# Tuning a minibinder against a UPF0033 domain

The surface this binder covered was a hydrophobic patch running from a loop onto a helix. Valine, proline and isoleucine side chains formed its middle, with an aspartate at one edge and lysines at the other. It belonged to the target, a UPF0033 domain-containing protein from Bacillota.

Target sequence, possibly one domain of the protein: MKKIDCLGDVCPIPVIKAKKELHNMKSGESFMIVTDHSCTLESLVELLKKYDVEYNVDEVINGVWEITITKC

Starting minibinder of 89 residues: PPGLSKAELVQLMQTFLKEEDEDDMHLLLKSAVKMAASEGELKAVERAVRGASLKESMRIYVDFLERQFPDVFRELGGIRSQMIRKINQ

Structure prediction before any mutation:
Amino acid sequence: MKKIDCLGDVCPIPVIKAKKELHNMKSGESFMIVTDHSCTLESLVELLKKYDVEYNVDEVINGVWEITITKC
Amino acid sequence: PPGLSKAELVQLMQTFLKEEDEDDMHLLLKSAVKMAASEGELKAVERAVRGASLKESMRIYVDFLERQFPDVFRELGGIRSQMIRKINQ
């Protein structure tokens, strides 16, 4: 599973990276975004509502989130 | 929510200069404006870009960011011109 390290990235950047990854994915494939910005989490969840995906959010330590996204 | 820091603006502008997708270029600038603007300033900017083309909206966003962060644009001499050239290509 591909892990995209977005620590330190300001909020629109991880969303752009996720969009590009989603366009290249096949059904059943997964990737993970790692971010330390809560606004990234909010923006990413809003993006994902537009795609046929499942996702899981895990706050692995305080202020660091791992978002696992699976294309349906 | 906190505003936009100078370091964050620099990251967004550097990413903007590398980006080739016009919609993603627009998202970067729009996001910077949304993070930097007060509620009233954001409404004014949204009104100014209503009905504007994607390129004109981006120019308006650059003008806003320069007004909010004149020191950043001064210290990164030529950055405004680089951004405008990229928008116009």
């Amino acid at each position: 599973m591909k892990k995209i390290d977005c620590l330190g990235d300001v909020c629109p950047i991880p969303v752009i990276k996720a969009k590009k990854e989603l366009h290249n994915m096949k059904s059943g494939e997964s990737f993970m975004i790692v971010t330390d910005h809560s606004c990234t989490l909010e923006s990413l969840v809003e993006l994902l509502k537009k795609y046929d995906v499942e996702y899981n959010v895990d706050e692995v330590i305080n202020g660091v989130w791992e978002i696992t996204i699976t294309k349906c | 929510p906190p505003g936009l820091s100078k370091a964050e603006l620099v990251q967004l502008m550097q990413t903007f200069l590398k980006e080739e997708d016009e919609d993603d270029m627009h998202l970067l600038l729009k996001s910077a404006v949304k993070m930097a603007a007060s509620e009233g300033e954001l409404k004014a900017v949204e009104r100014a870009v209503r009905g504007a083309s994607l390129k004109e909206s981006m120019r308006i966003y650059v003008d806003f960011l320069e007004r909010q962060f004149p020191d950043v644009f001064r210290e990164l001499g030529g950055i405004r011109s680089q951004m405008i050239r990229k928008i116009n290509q």

Binder helices 1 and 2 lay across target V10, P12, I13 and I16. All structures and effects on binding came from computational prediction, and none was measured. Each mutant was made from, and compared with, the best design so far, called the baseline.

## 1. L12W+D24L+L28M

Binder L12, in helix 1, touched target V10, P12 and I13. In helix 2, D24 met target I16 and formed a salt bridge with K19, while L28 covered target P12 and I16.

With these mutations, the predicted verdict was severe impairment. The binder could not be placed reliably. A bulky tryptophan may have crowded the patch, and leucine could not keep the salt bridge.

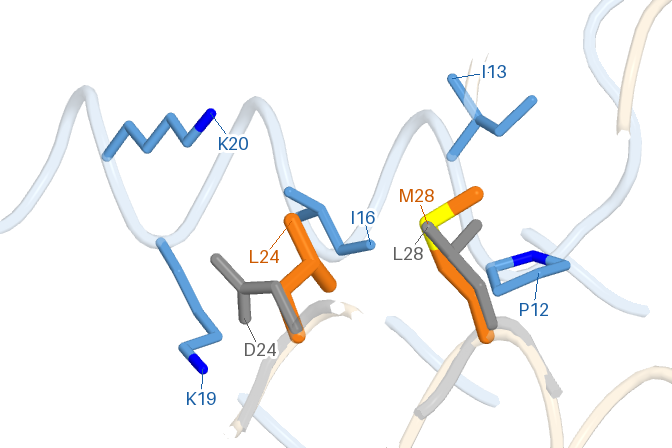
D24L and L28M overlaid on the baseline pose near target P12, I16 and K19, with old side chains gray, new ones orange and target residues blue. Only one of the repeated predictions is pictured each time, with dashes for its possible hydrogen bonds; the text counts only contacts that most of the models share.

## 2. E19R+L27N

Binder E19, in the loop between the two helices, paired with target K20. L27, in helix 2, rested on target I16.

The mutant was predicted to bind far less tightly than the baseline, and its position was uncertain. Arginine may have repelled the lysine, while polar asparagine probably made a poor partner for isoleucine.

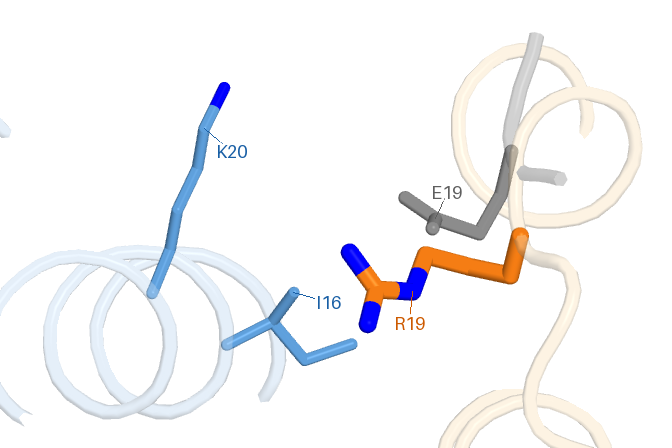
E19R beside target I16 and K20.

## 3. L12F+D24G+L28F

Binder L12 and L28 together spanned the hydrophobic patch, and D24 paired with target K19.

In the prediction, this binder appeared to hold the target much less tightly. No dependable arrangement emerged. The rings may have been too large, and glycine, besides removing the charge, tends to destabilize helices.

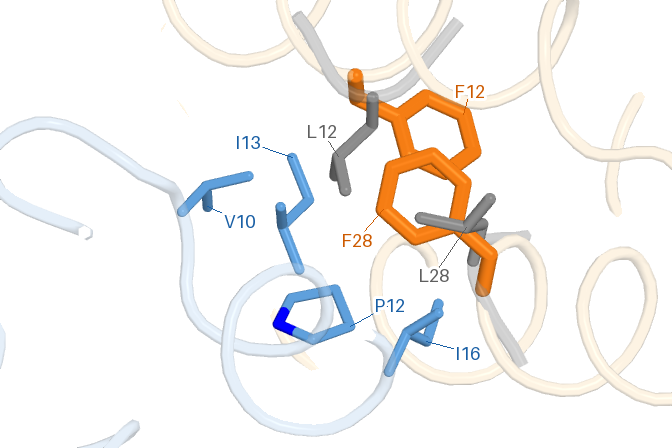
L12F and L28F overlaid on the baseline pose, with target V10, P12, I13 and I16.

## 4. E19Q+D24M

These mutations neutralized binder E19 and D24, the partners of target K20 and K19, respectively.

Predicted binding worsened. The new contacts could not be trusted, but losing both salt bridges was a plausible cause.

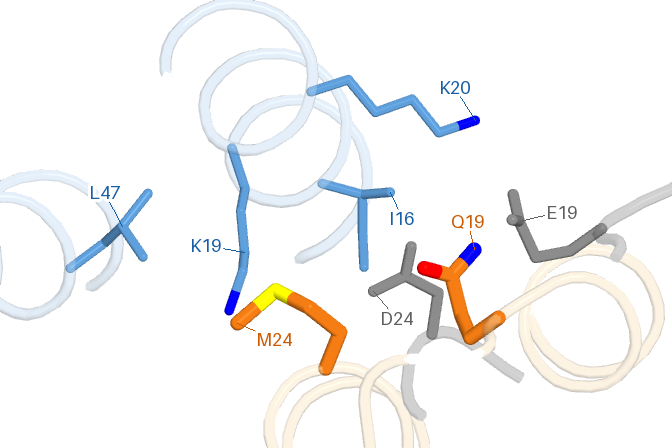
E19Q and D24M near target I16, K19, K20 and L47.

## 5. E8F+D24Q

Binder E8, in helix 1, leaned on target V10, while D24 lay against target I16 and K19.

The computed verdict was a large impairment, with no clear binding mode. Glutamine could hydrogen-bond but lacked aspartate's charge. Its effect could not be separated from that of the phenylalanine.

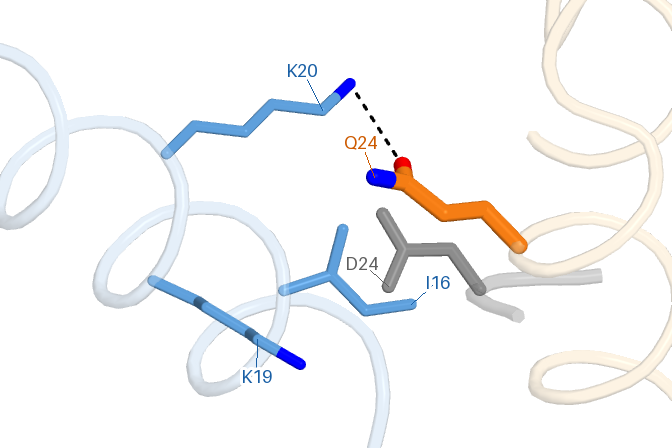
D24Q beside target I16, K19 and K20.

## 6. E8W+Q11Y+D24Y

Aromatic rings replaced binder E8, next to target V10, and D24, next to target I16 and K19. Another replaced Q11 in helix 1, which touched target I13 and hydrogen-bonded to target D9 and the V10 backbone.

The modelled complex was much weaker than the baseline's, and its geometry was unresolved. Large rings probably could not reproduce the polar contacts at the edges of the patch.

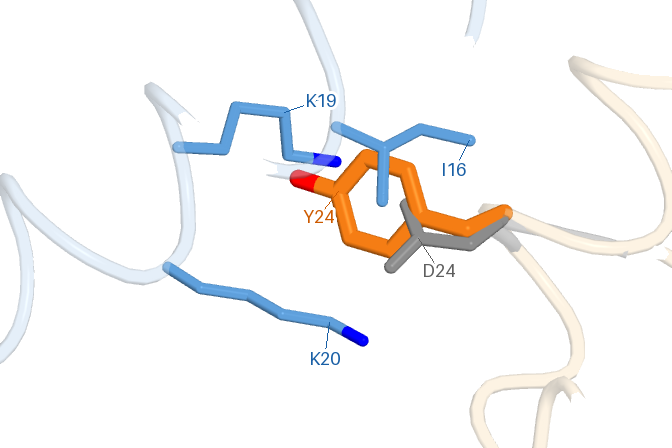
D24Y overlaid on the baseline pose near target I16, K19 and K20.

## 7. E8W+L28S+S31I

Binder E8 touched target V10. In helix 2, L28 and S31 both met target P12, with L28 also reaching I16.

This binder was predicted to grip far less tightly and had no credible placement. Serine may have left a hydrophobic gap, while isoleucine may have crowded the proline.

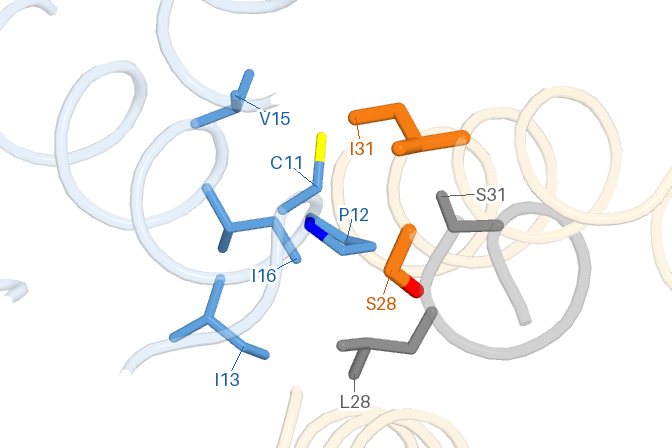
L28S and S31I near target P12, I13, V15 and I16.

## 8. E8R+E19W+L27I

Binder E8 and L27 contacted target V10 and I16, respectively, and E19 paired with target K20.

Computed binding worsened sharply, leaving no reliable contacts to inspect. Exchanging two acids for a base and an aromatic ring may have weakened attraction to a site bordered by lysines.

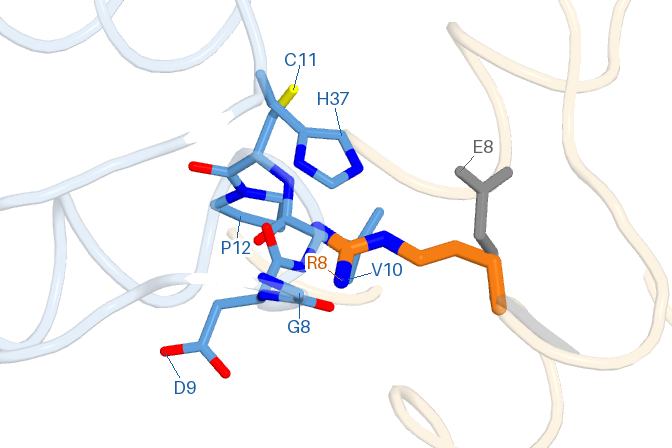
E8R overlaid on the baseline pose near target D9, V10 and H37.

## 9. E19Q+D24E

Binder E19, the partner of target K20, lost its charge. D24, the partner of target K19, stayed acidic but grew by one methylene group.

The predicted verdict was impairment, and the starting design remained the baseline. The complex was too uncertain to show whether the missing charge or the extra length was responsible.

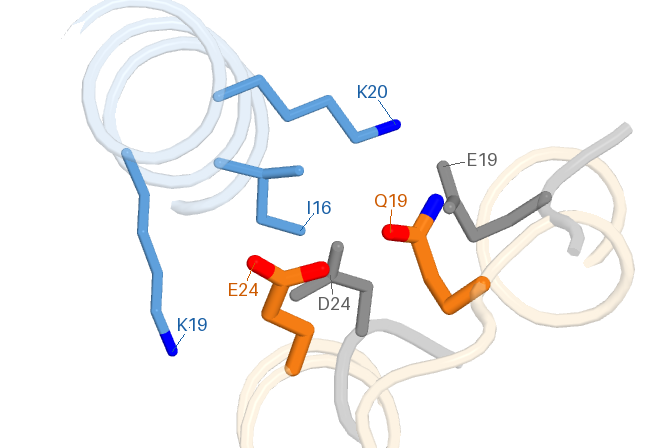
E19Q and D24E beside target I16, K19 and K20.

## 10. L27Y+E39P

Binder L27 touched target I16, whereas E39, in helix 3, had no consistent contact with the target.

This mutant was predicted to bind more tightly than the baseline, and both mutations were carried forward. Y27 kept target I16 and also reached P12 and V15, while P39 made no lasting contact. Broader coverage of the patch by the ring was the likely reason, although an indirect contribution from the proline remained possible.

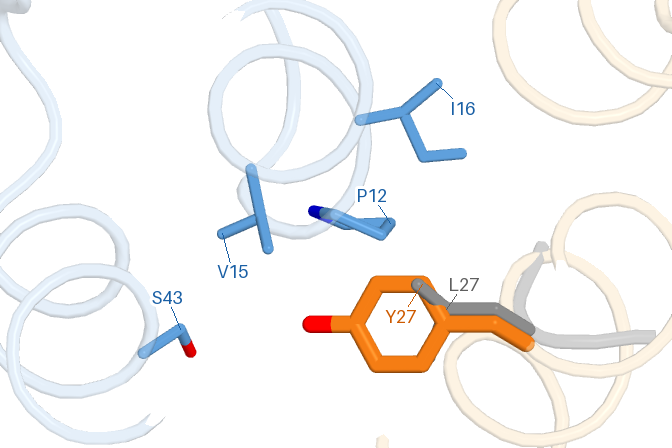
L27Y with target P12, V15, I16 and S43.

## 11. Q11N+L28M

Binder Q11 hydrogen-bonded to the target loop and touched target I13. L28 sat against target P12 and I16.

The modelled binder appeared to hold less tightly. N11 only grazed the loop and I13, and M28 kept target I16 but lost P12. Elsewhere, binder E8 gained a hydrogen bond to target H37, and M35 met target C11. Asparagine was probably too short to hold the loop, though the thinner packing could also have mattered.

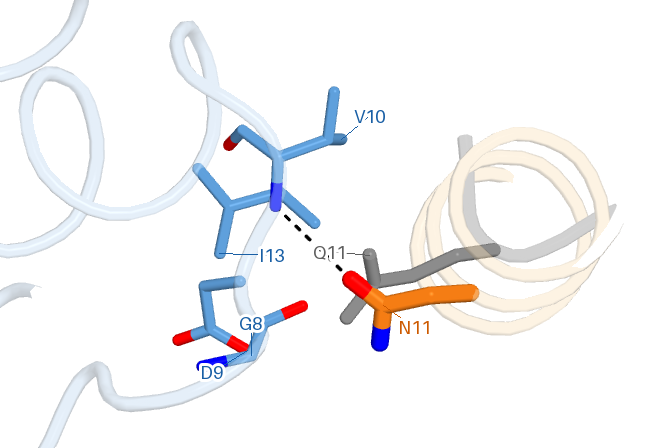
Q11N beside target G8, D9, V10 and I13.

## 12. P1G+T15A+Y27W

Binder P1, at the N terminus, made no regular target contact. T15, in helix 1, touched target I13, and Y27 covered target P12, V15 and I16.

Predicted binding worsened. G1 stayed out of the interface and A15 still touched target I13, but W27 retained only P12 and I16. The larger ring may have fitted the patch less well.

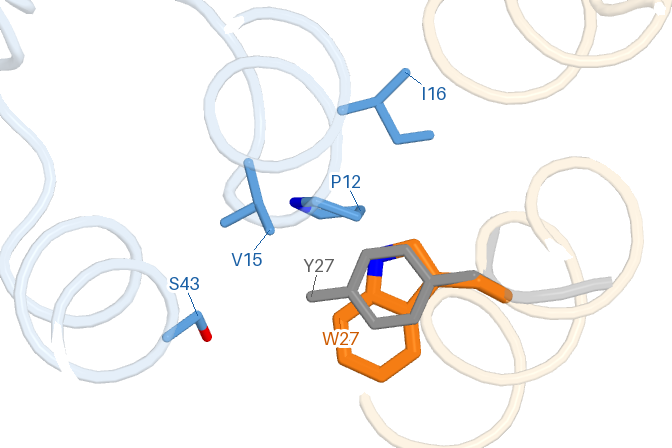
Y27W with target P12, V15, I16 and S43.

## 13. E19Y+D24P+Y27I

Binder E19 and D24 supplied the salt bridges to the target lysines, and Y27 lay over target P12, V15 and I16.

The computed verdict was severe impairment, without a trustworthy pose. Both acids and the ring at position 27 were gone, and proline may also have distorted helix 2.

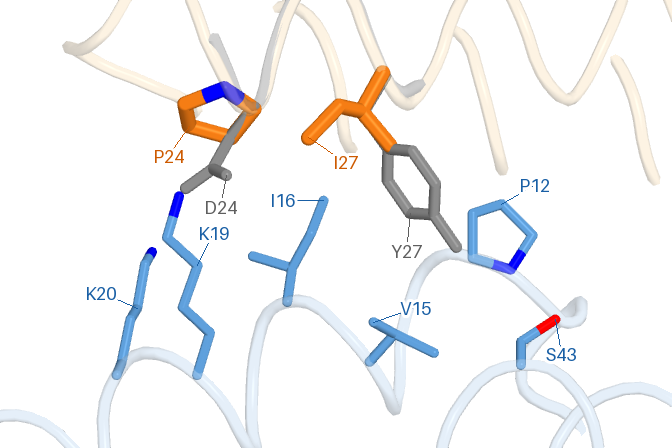
D24P and Y27I overlaid on the baseline pose near target P12, V15, I16 and K19.

## 14. Q11Y+T15L+E19P

Binder Q11 held the target loop, T15 touched target I13, and E19 paired with target K20.

The complex was predicted to be far weaker than the baseline's, and its arrangement was unclear. Added bulk on helix 1 may have obstructed a close approach, compounding the loss of a salt bridge.

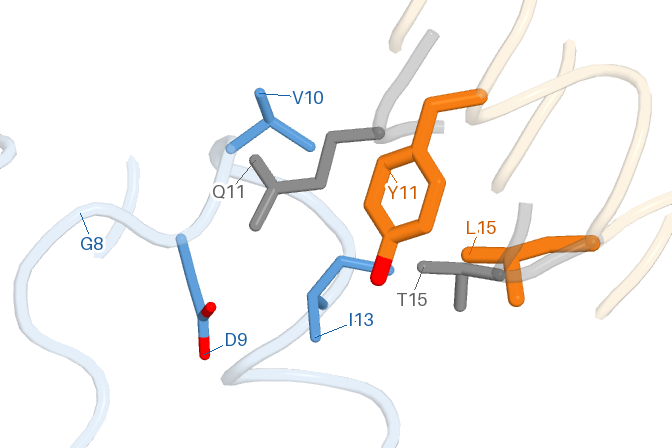
Q11Y and T15L near target G8, D9, V10 and I13.

## 15. E8D+T15A+E56A

Binder E8 and T15 rested on target V10 and I13, respectively. E56, in helix 4, had no persistent target contact.

With these mutations, the binder was predicted to hold more tightly, and all three entered the baseline. D8 and A15 kept the same partners, and A56 gained none. Binder Q11 traded its hydrogen bond to target D9 for one to the target G8 backbone. Shorter side chains may have let helix 1 settle against the loop, but no single mutation could be credited.

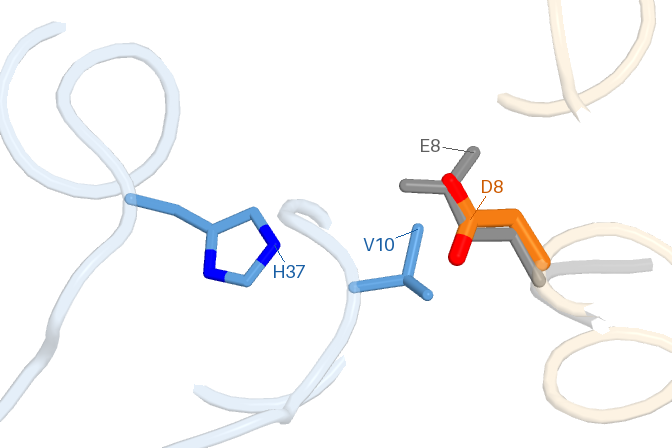
E8D beside target V10 and H37.

## 16. D8Q+D24N

Amides replaced binder D8, which touched target V10, and D24, which met target I16 and paired with K19.

Modelled binding worsened. Both residues kept their packing, but N24 offered target K19 a hydrogen bond in place of the salt bridge. Binder Q11 switched from target G8 back to D9, and M35 lost a contact with target P12. Weaker charge attraction was a likely contributor.

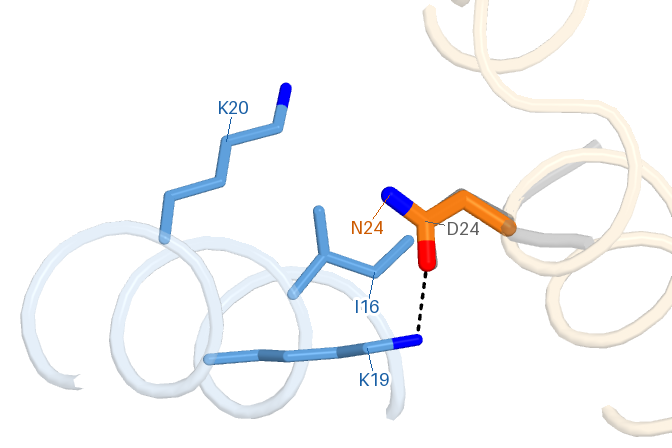
D24N beside target I16, K19 and K20.

## 17. P1G+L12I

Binder P1 lay outside the regular interface, while L12 contacted target V10, P12 and I13.

The predicted verdict was improvement, and both mutations were kept. I12 touched target V10 and P12 but no longer I13, and G1 made no lasting contact, so the contacts did not explain the gain. P1G and T15A had now each appeared in an improved design, making Y27W the likeliest liability in mutant 12.

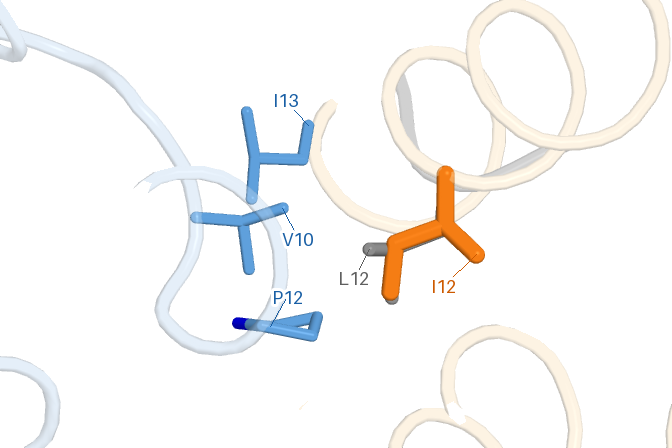
L12I with target V10, P12 and I13.

## 18. Q11M+Y27W+L28Y

Binder Q11 hydrogen-bonded to the backbone of target G8 and V10. Y27 and L28 shared target P12 and I16, with Y27 also reaching V15.

The mutant was predicted to bind far less tightly than the baseline. The binder shifted: M11 touched only target I13, Y28 only target I16, and W27 met target P12, V15 and S43. Binder E19 moved from target K20 to K19, D24 left target I16 and paired with target K50, and I12 lost target V10. Methionine could not keep the backbone hydrogen bonds, and the larger rings may have displaced helix 2.

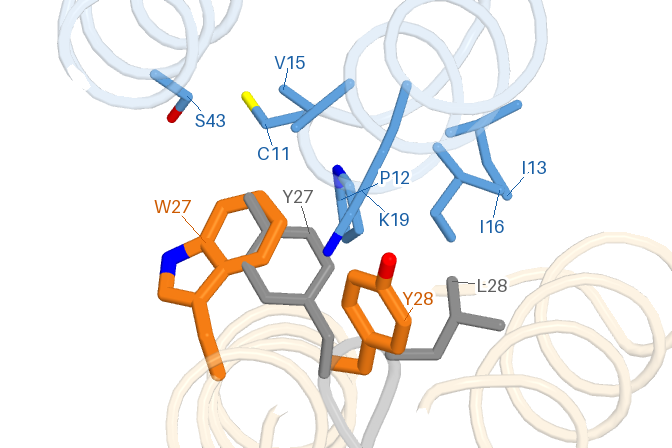
Y27W and L28Y near target P12, V15, I16, K19 and S43.

## The resulting design

The best design was mutant 17, which carried P1G+E8D+L12I+T15A+L27Y+E39P+E56A. It was predicted to bind far better than the starting design, and its interface was modelled with confidence.

Final sequence: GPGLSKADLVQIMQAFLKEEDEDDMHYLLKSAVKMAASPGELKAVERAVRGASLKASMRIYVDFLERQFPDVFRELGGIRSQMIRKINQ

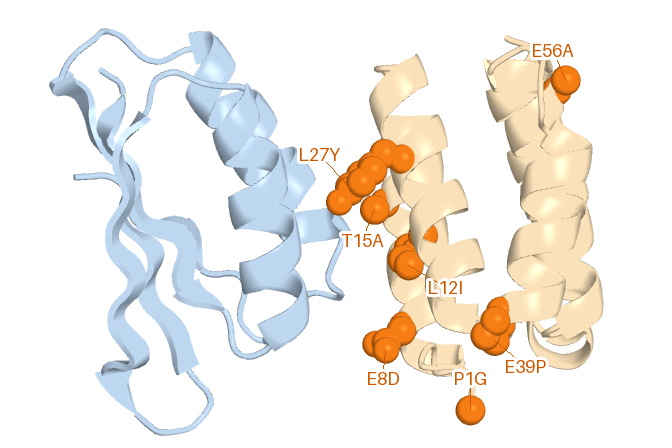
The whole final complex, with the target pale blue, the binder pale orange and side chains that differ from the start as orange spheres.

## What this target wanted from a binder

At the centre, the predictions favored closely fitted hydrophobic packing. Binder Y27 spanned target P12, V15 and I16, supported by aliphatic side chains at binder positions 12 and 28. Compact D8, A15 and S31, together with M35, completed the binder's cover of the patch.

At the edges, they favored glutamine at binder position 11, long enough to hydrogen-bond to the target loop's backbone, and the acids E19 and D24 opposite target K20 and K19. Every mutant that altered Q11, E19, D24 or L28 was predicted to bind less well.

The predictions disfavored removing those acids, placing aromatic rings at binder positions 8, 11, 12 or 28, and enlarging Y27 to tryptophan. Because mutations always came in groups, each of these preferences remained an inference from combinations.